# Mutating a nanobody against a bacterial cupin

The nanobody covered a largely hydrophobic surface of a bacterial Cupin 2 conserved barrel domain-containing protein. This surface ran across several strands and onto neighboring loops and a helical segment, with charged and polar side chains among the nonpolar ones.

Target sequence: MPTKLESPTKVESIGTKPKIIHEYIGLVNSKTNDLSIAQMESPCGWSEPGQRPDFNEYTVVLDGRLKVETEKDTIYVNKGQAIIAYAGEWVRYSTPDENGAKYLAVCVPAFTLETVHRDKEQYT

Starting nanobody: EVQLVESGGGLVQPGRSLTLSCAASGFILSTSATGWYRQAPGKQRELVAAIIADVIQYADSVKGRFTISRDNAKNSIYLQMNSLRPEDTALYYCAASQFYSGQIYWGQGTQVTVSS

Folding the sequences together gives this model.
Amino acid sequence: MPTKLESPTKVESIGTKPKIIHEYIGLVNSKTNDLSIAQMESPCGWSEPGQRPDFNEYTVVLDGRLKVETEKDTIYVNKGQAIIAYAGEWVRYSTPDENGAKYLAVCVPAFTLETVHRDKEQYT
Amino acid sequence: EVQLVESGGGLVQPGRSLTLSCAASGFILSTSATGWYRQAPGKQRELVAAIIADVIQYADSVKGRFTISRDNAKNSIYLQMNSLRPEDTALYYCAASQFYSGQIYWGQGTQVTVSS
């Protein structure tokens, strides 16, 4: 039996330039943890710190351009393009262009407090 | 600047209760993934309980004994720890992350010691 989700849950990020997040599927909206699907709207000049999440992240850019820094390269993902960031890879996302970006992110497994961070690098 | 400040730790006897508090500034807990971790000496830090919007998760070892709650007006979370056991002895950390940002913030920790 399919389950229809009538609307996403809107969440806001906090920081120097907050982004708008609509979670369609995930821990908050659908109470599922297989994966997350969220749509992001990041303004011009938005950036976040680098991260090494425990999920694979699949991002499709719907409008504007997403800048993705890695340990080796900087990658730009344009409208109509996508990027895969595998679990454990260091990435830093930003939207430096005037119009920001709109993009869809899928996390496998779902975004949780545990999956956002790799604990092994914090132990002595 | 984001700060998470824990309080409420202490030395208690087995079977007793404690309530931990975590107050946040520069960070809104009601719109975040937030919770409690603990680290015993020589062990890895482990999740104890998490709350994200209206979803609550517990480690199996604390289910039925610990309760996490959030007070949105005080921008605070709490951990009610009942029926404490010696193996609950650890440094307890408040943690929070903005949804889908990948950055996690930690408090300084508050010590809980369960001993006769």
């Amino acid at each position: 039996m399919p389950t229809k989700l009538e609307s996403p849950t809107k969440v806001e990020s906090i920081g120097t330039k907050p982004k708008i997040i609509h979670e369609y599927i995930g821990l908050v909206n659908s109470k599922t943890n297989d994966l997350s699907i969220a749509q992001m709207e990041s303004p011009c000049g938005w950036s976040e710190p680098g991260q090494r999440p425990d999920f694979n992240e699949y991002t499709v850019v719907l409008d504007g351009r997403l800048k993705v820094e890695t340990e080796k390269d900087t990658i730009y993902v344009n409208k109509g393009q996508a990027i895969i960031a595998y679990a454990g890879e260091w990435v830093r996302y930003s939207t430096p262009d005037e119009n920001g970006a709109k993009y869809l992110a899928v996390c496998v497994p779902a975004f949780t407090l545990e999956t956002v961070h790799r604990d092994k690098e914090q132990y002595t | 600047e984001v700060q998470l400040v824990e309080s409420g730790g202490g030395l208690v006897q087995p079977g007793r209760s404690l309530t931990l508090s975590c107050a946040a500034s520069g960070f809104i807990l009601s719109t975040s993934a937030t919770g409690w971790y603990r680290q015993a000496p020589g062990k890895q830090r482990e999740l104890v309980a998490a709350i994200i919007a209206d979803v609550i998760q517990y480690a199996d070892s604390v289910k039925g004994r610990f309760t996490i709650s959030r007070d949105n007006a005080k921008n605070s979370i709490y951990l009610q720890m009942n029926s404490l056991r010696p193996e609950d002895t650890a440094l307890y950390y408040c943690a929070a992350s903005q949804f889908y940002s990948g950055q996690i913030y930690w408090g300084q920790g508050t010590q809980v010691t369960v001993s006769s």

Every structure described here, and every gain or loss, was estimated by computation rather than measured. Residues are numbered sequentially along each chain, without an antibody numbering scheme. Each round mutated the running best, initially the starting nanobody, and was compared with it.

## Round 1: Y100L

Y100L in CDR3 ranked far worse. The tyrosine had rested against target I21, E23, S36, A38, M40, C107 and F111, hydrogen bonding to E23 and S36. Leucine offered neither ring nor hydroxyl, which probably explained why no reliable binding pose emerged.

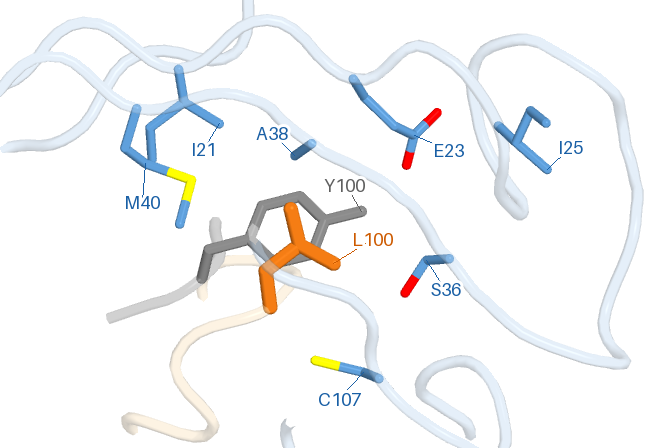
Y100L near target I21, E23, S36 and M40, with the old side chain gray, the new one orange and target residues blue. Each close-up shows one of several predicted models, with close polar atoms joined by dashes; the text follows the consensus of the predictions, so the two can differ.

## Round 2: T34F

T34F in CDR1 was predicted to be very harmful. The threonine had only grazed target L113, and the variant could not be placed with confidence. A bulky ring may have disturbed the nanobody's own packing.

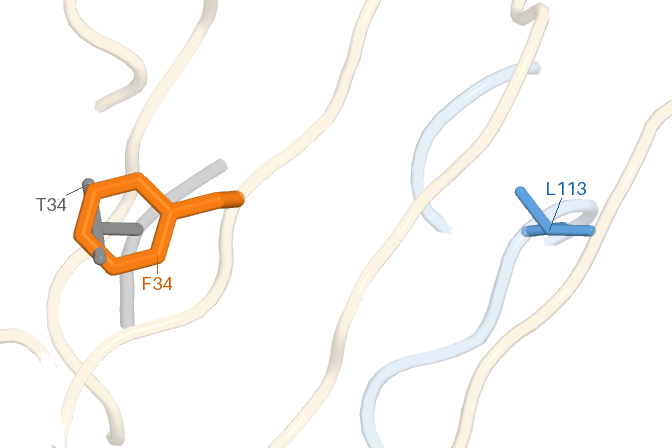
T34F beside target L113.

## Round 3: Q57L

Q57L in CDR2 was expected to hurt badly. Glutamine had made marginal contact with target L27. Although leucine might seem a natural partner for that residue, the pose became uncertain, and the contacts did not explain why.

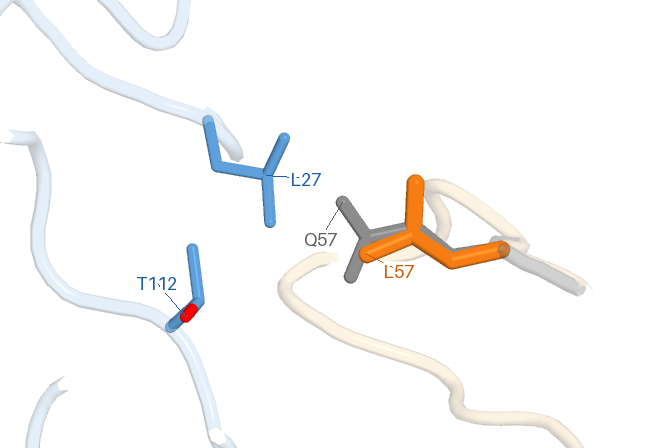
Q57L overlaid on the earlier pose, near target L27 and T112.

## Round 4: A95E

A95E, at the base of CDR3, ranked far worse. Alanine had lightly touched target L113, whereas glutamate gave no dependable pose. A longer, charged side chain was probably hard to accommodate beside that leucine.

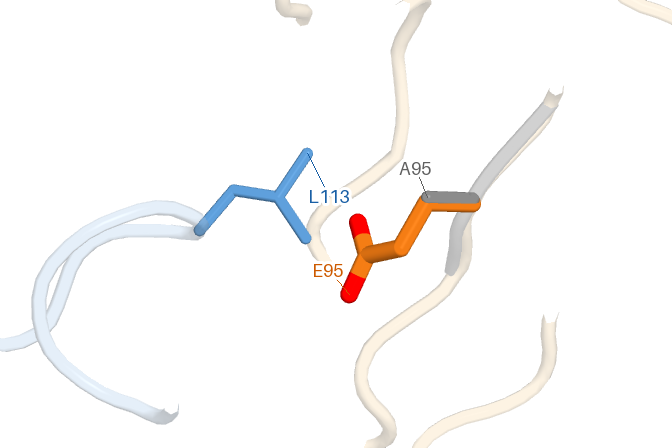
A95E overlaid on the earlier pose, beside target L113.

## Round 5: G35R+A50H

Combining G35R in CDR1 with A50H in CDR2 was predicted to be strongly harmful. Both small residues had bordered target L113, and their replacements left the complex poorly defined. Crowding was plausible, but neither mutation could be blamed individually.

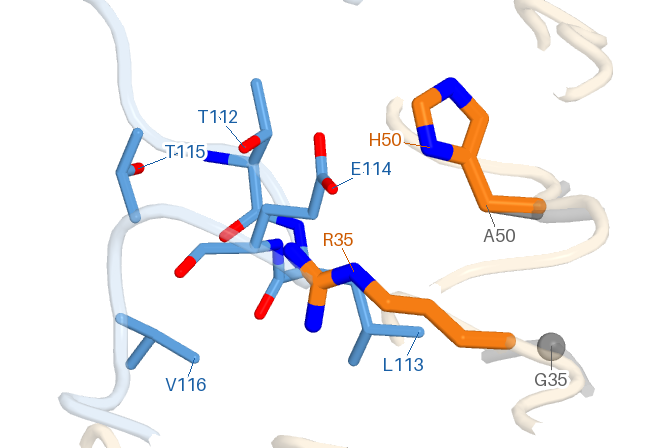
G35R+A50H overlaid on the earlier pose, near target T112, L113 and E114.

## Round 6: S101G

S101G in CDR3 ranked worse. Serine had brushed target E48, Q51 and F111, and with glycine the placement became unreliable. Such faint contacts explained little, though glycine may have loosened the loop in this design.

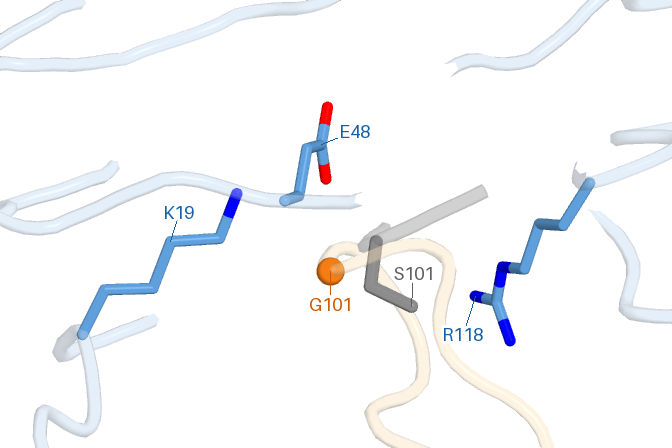
S101G near target K19, E48 and R118.

## Round 7: S101R

S101R was expected to hurt severely. Serine's light contacts gave way to an uncertain pose. Arginine could in principle have paired with target E48, but its bulk may have outweighed that attraction.

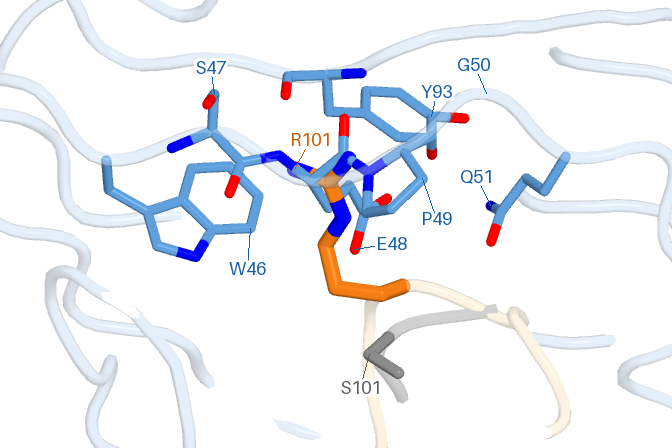
S101R overlaid on the earlier pose, near target W46, E48, Q51 and Y93.

## Round 8: Q57I+A95Q

The pair Q57I+A95Q ranked far worse. The original residues had just reached target L27 and L113, respectively, and the variant had no convincing pose. This echoed the earlier substitutions at both positions, without separating their effects.

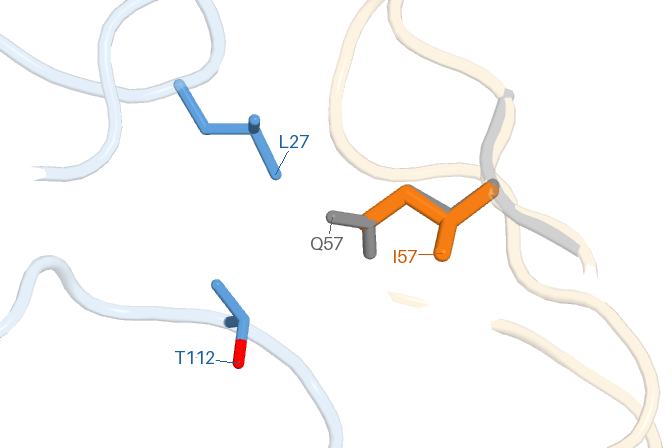
Q57I overlaid on the earlier pose, near target L27 and T112.

## Round 9: Y100W

Y100W was predicted to be highly harmful. Tyrosine's broad contact with the target strands was replaced by no trustworthy arrangement. Aromatic character alone seemed insufficient: tryptophan was larger and lacked the hydroxyl suited to target E23 and S36.

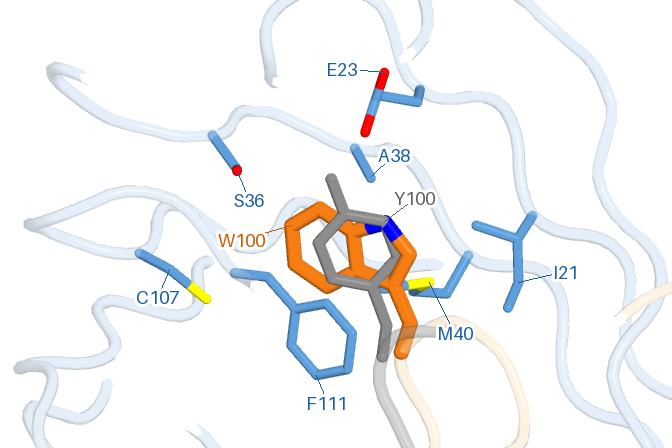
Y100W among target I21, E23, S36, M40 and F111.

## Round 10: S97A

S97A in CDR3 ranked better and replaced the starting nanobody as the running best. Serine had skimmed target F111, L113 and V116. Alanine kept light contact with the latter two, while nanobody F99 gained packing against target E23. Removing a hydroxyl from nonpolar surroundings may have lowered the cost of shedding water.

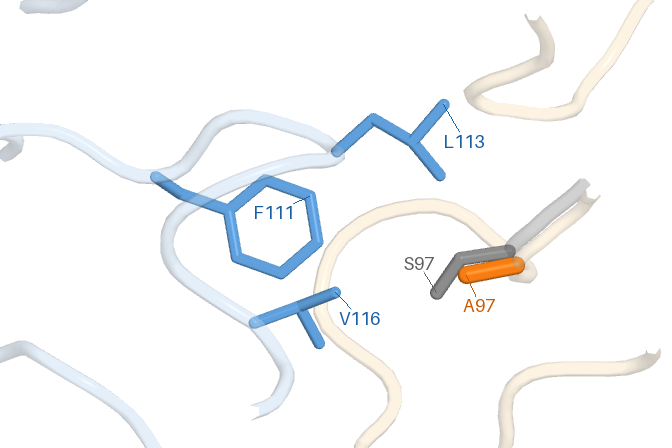
S97A near target F111, L113 and V116.

## Round 11: A95F

Added to the S97A design, A95F was expected to hurt greatly. Alanine had sat at the edge of target L113, and phenylalanine yielded no reliable complex. Since charged and hydrophobic replacements both fared poorly, size was the likelier problem.

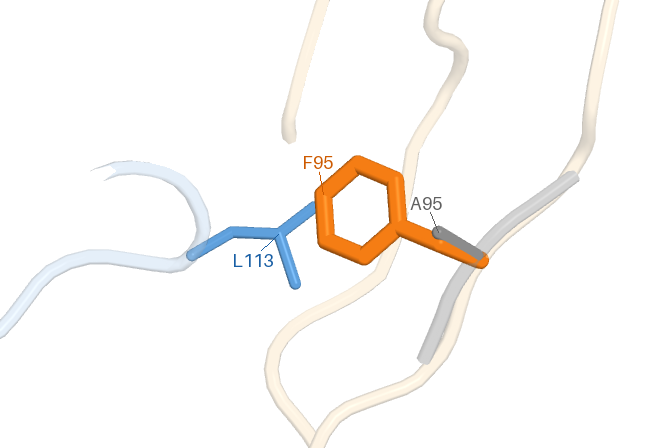
A95F overlaid on the earlier pose, beside target L113.

## Round 12: I104T

I104T in CDR3 was predicted to be harmful. Isoleucine had leaned on target H117, whereas threonine only grazed target L113, V116 and R118. Packing was also lost between nanobody A50 and target L113, and between nanobody F99 and target E23. The smaller, polar residue probably filled this space less well.

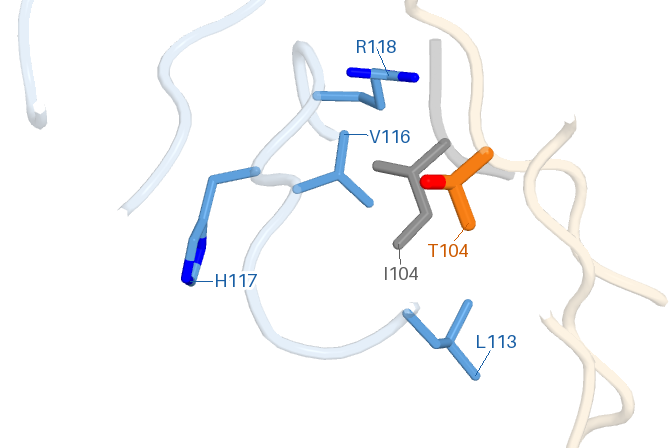
I104T near target L113, V116, H117 and R118.

## Round 13: Y100M+S101I

Y100M+S101I ranked far worse. In the running best, Y100 had made its original contacts plus a backbone hydrogen bond to target K19, while S101 had brushed target E48, F111 and V116. The variant could not be positioned reliably. Losing tyrosine was a plausible cause, although isoleucine may have contributed.

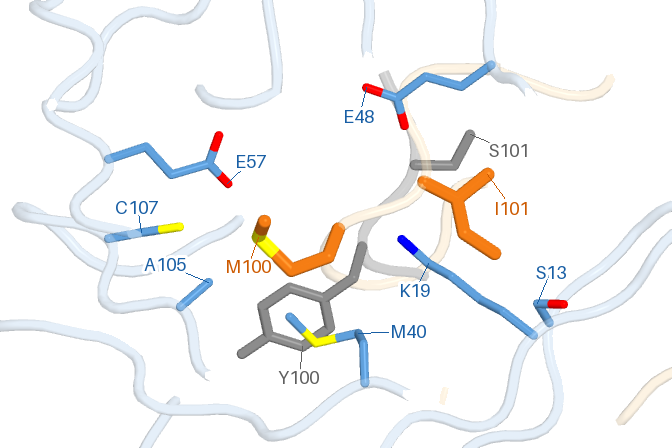
Y100M+S101I near target K19, M40, E48 and C107.

## Round 14: A33S

A33S in CDR1 was predicted to be very harmful. Alanine had nestled against target L113, and serine left the pose in doubt. Even one added hydroxyl seemed poorly tolerated at this hydrophobic contact.

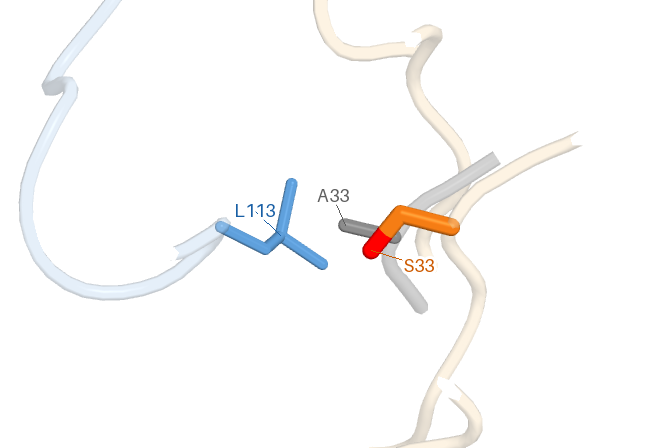
A33S beside target L113.

## Round 15: Q98R

Q98R in CDR3 was expected to help and joined S97A in the running best. Like glutamine, arginine lay against target I14 and hydrogen bonded to its backbone, but it gave up packing with target S13. Nanobody I28, I52 and F99 also lost packing against target I14, V28 and E23, respectively. No salt bridge appeared, and the contacts did not account for the improvement.

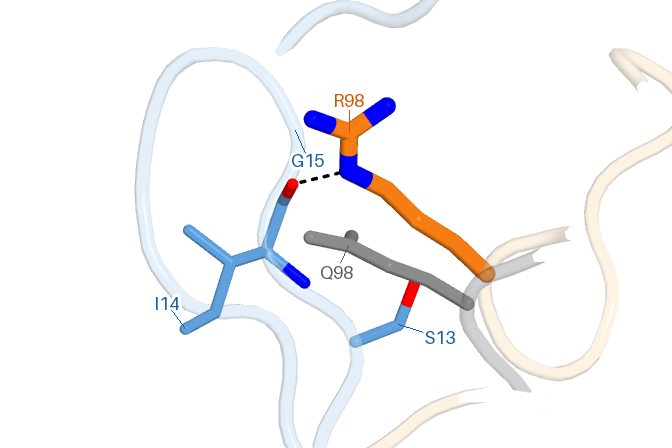
Q98R near target S13, I14 and G15.

## Round 16: A97W+R98Y

A97W+R98Y ranked far worse. Alanine had been seated against target V116, and arginine against target I14. With two aromatic replacements, no credible pose remained. Tryptophan may have overfilled its space, but neither mutation was tested alone.

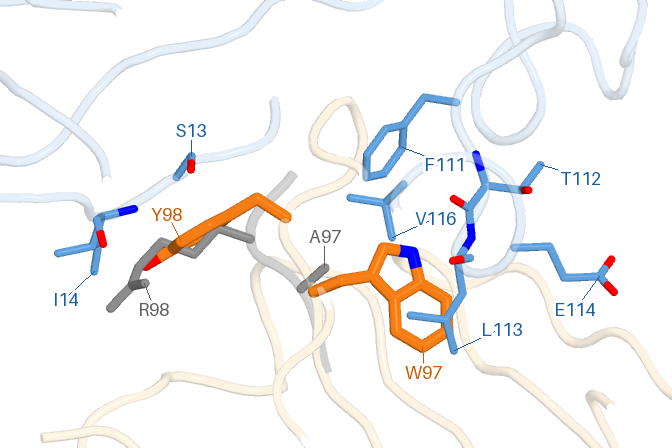
A97W+R98Y overlaid on the earlier pose, near target I14, F111, L113 and V116.

## Round 17: S101T+G102P

In CDR3, S101T+G102P was expected to hurt substantially. Threonine kept most of serine's faint contacts. Proline pressed against target E48, P49 and Q51, and nanobody Y37 gained a hydrogen bond to the backbone of target L113, but glycine's backbone hydrogen bond to target Q51 disappeared. Proline's rigidity and missing amide hydrogen may have outweighed the added contacts, although threonine's share was unknown.

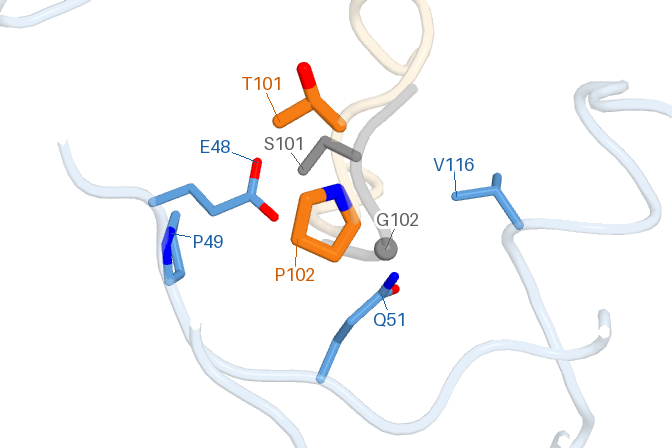
S101T+G102P near target E48, P49, Q51 and V116.

## Round 18: A53V+S101G

A53V+S101G was predicted to be helpful, and both mutations were carried forward. In CDR2, valine retained alanine's contact with target V28 and also reached target V11. Glycine kept the same light contacts as serine. Nanobody T31 gained packing against target V11, as did nanobody F99 against target I21 and E23.

Fuller hydrophobic coverage offered a reasonable explanation. However, A53V was never tested alone, and S101G had ranked worse in a different background, so neither could take the credit.

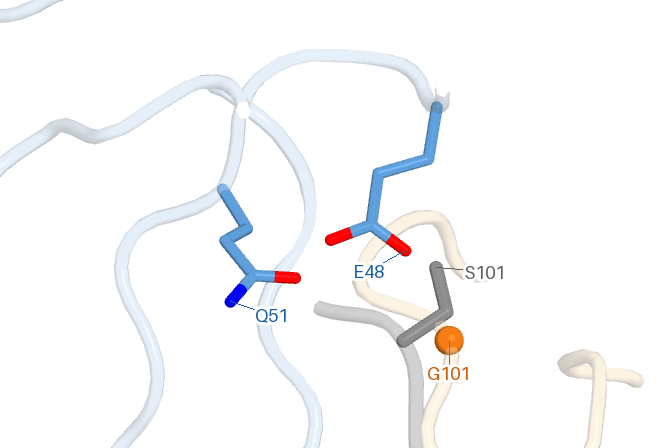
S101G near target E48 and Q51.

## The overall best: A53V+S97A+Q98R+S101G

The design carrying these mutations ranked far better than the start and had a confidently predicted interface.

Final nanobody: EVQLVESGGGLVQPGRSLTLSCAASGFILSTSATGWYRQAPGKQRELVAAIIVDVIQYADSVKGRFTISRDNAKNSIYLQMNSLRPEDTALYYCAAARFYGGQIYWGQGTQVTVSS

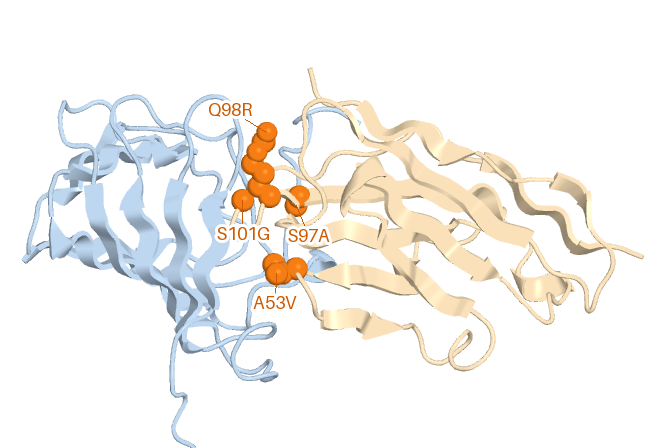
The whole final complex, with the target pale blue, the nanobody pale orange and side chains that differ from the start as orange spheres.

## What this target wants from a binder

The predictions favored tyrosine at nanobody position 100, with its ring against the target strands and hydrogen bonds to target E23 and S36. Beside it, nanobody F99 covered target V11, I21, E23, V28 and F111. Aliphatic CDR2 residues I52, V53 and V55 extended this hydrophobic coverage around target L27 and V28.

Near target L113 and V116, the favored nanobody side chains were small and nonpolar, notably A33, A95 and A97. Framework Y37 and L47 met target L113 and E114, while hydrophobic I104 in CDR3 met target H117. The best nanobody also kept glutamine at 57, arginine at 98 and glycine at 102, whose backbone bonded to target Q51. Position 101 appeared to need a small residue, with glycine favored only in combination.

The predictions argued against replacing nanobody Y100, making position 57 aliphatic, introducing polarity at 33 or 104, or adding bulk around target L113 or at nanobody positions 101 and 102.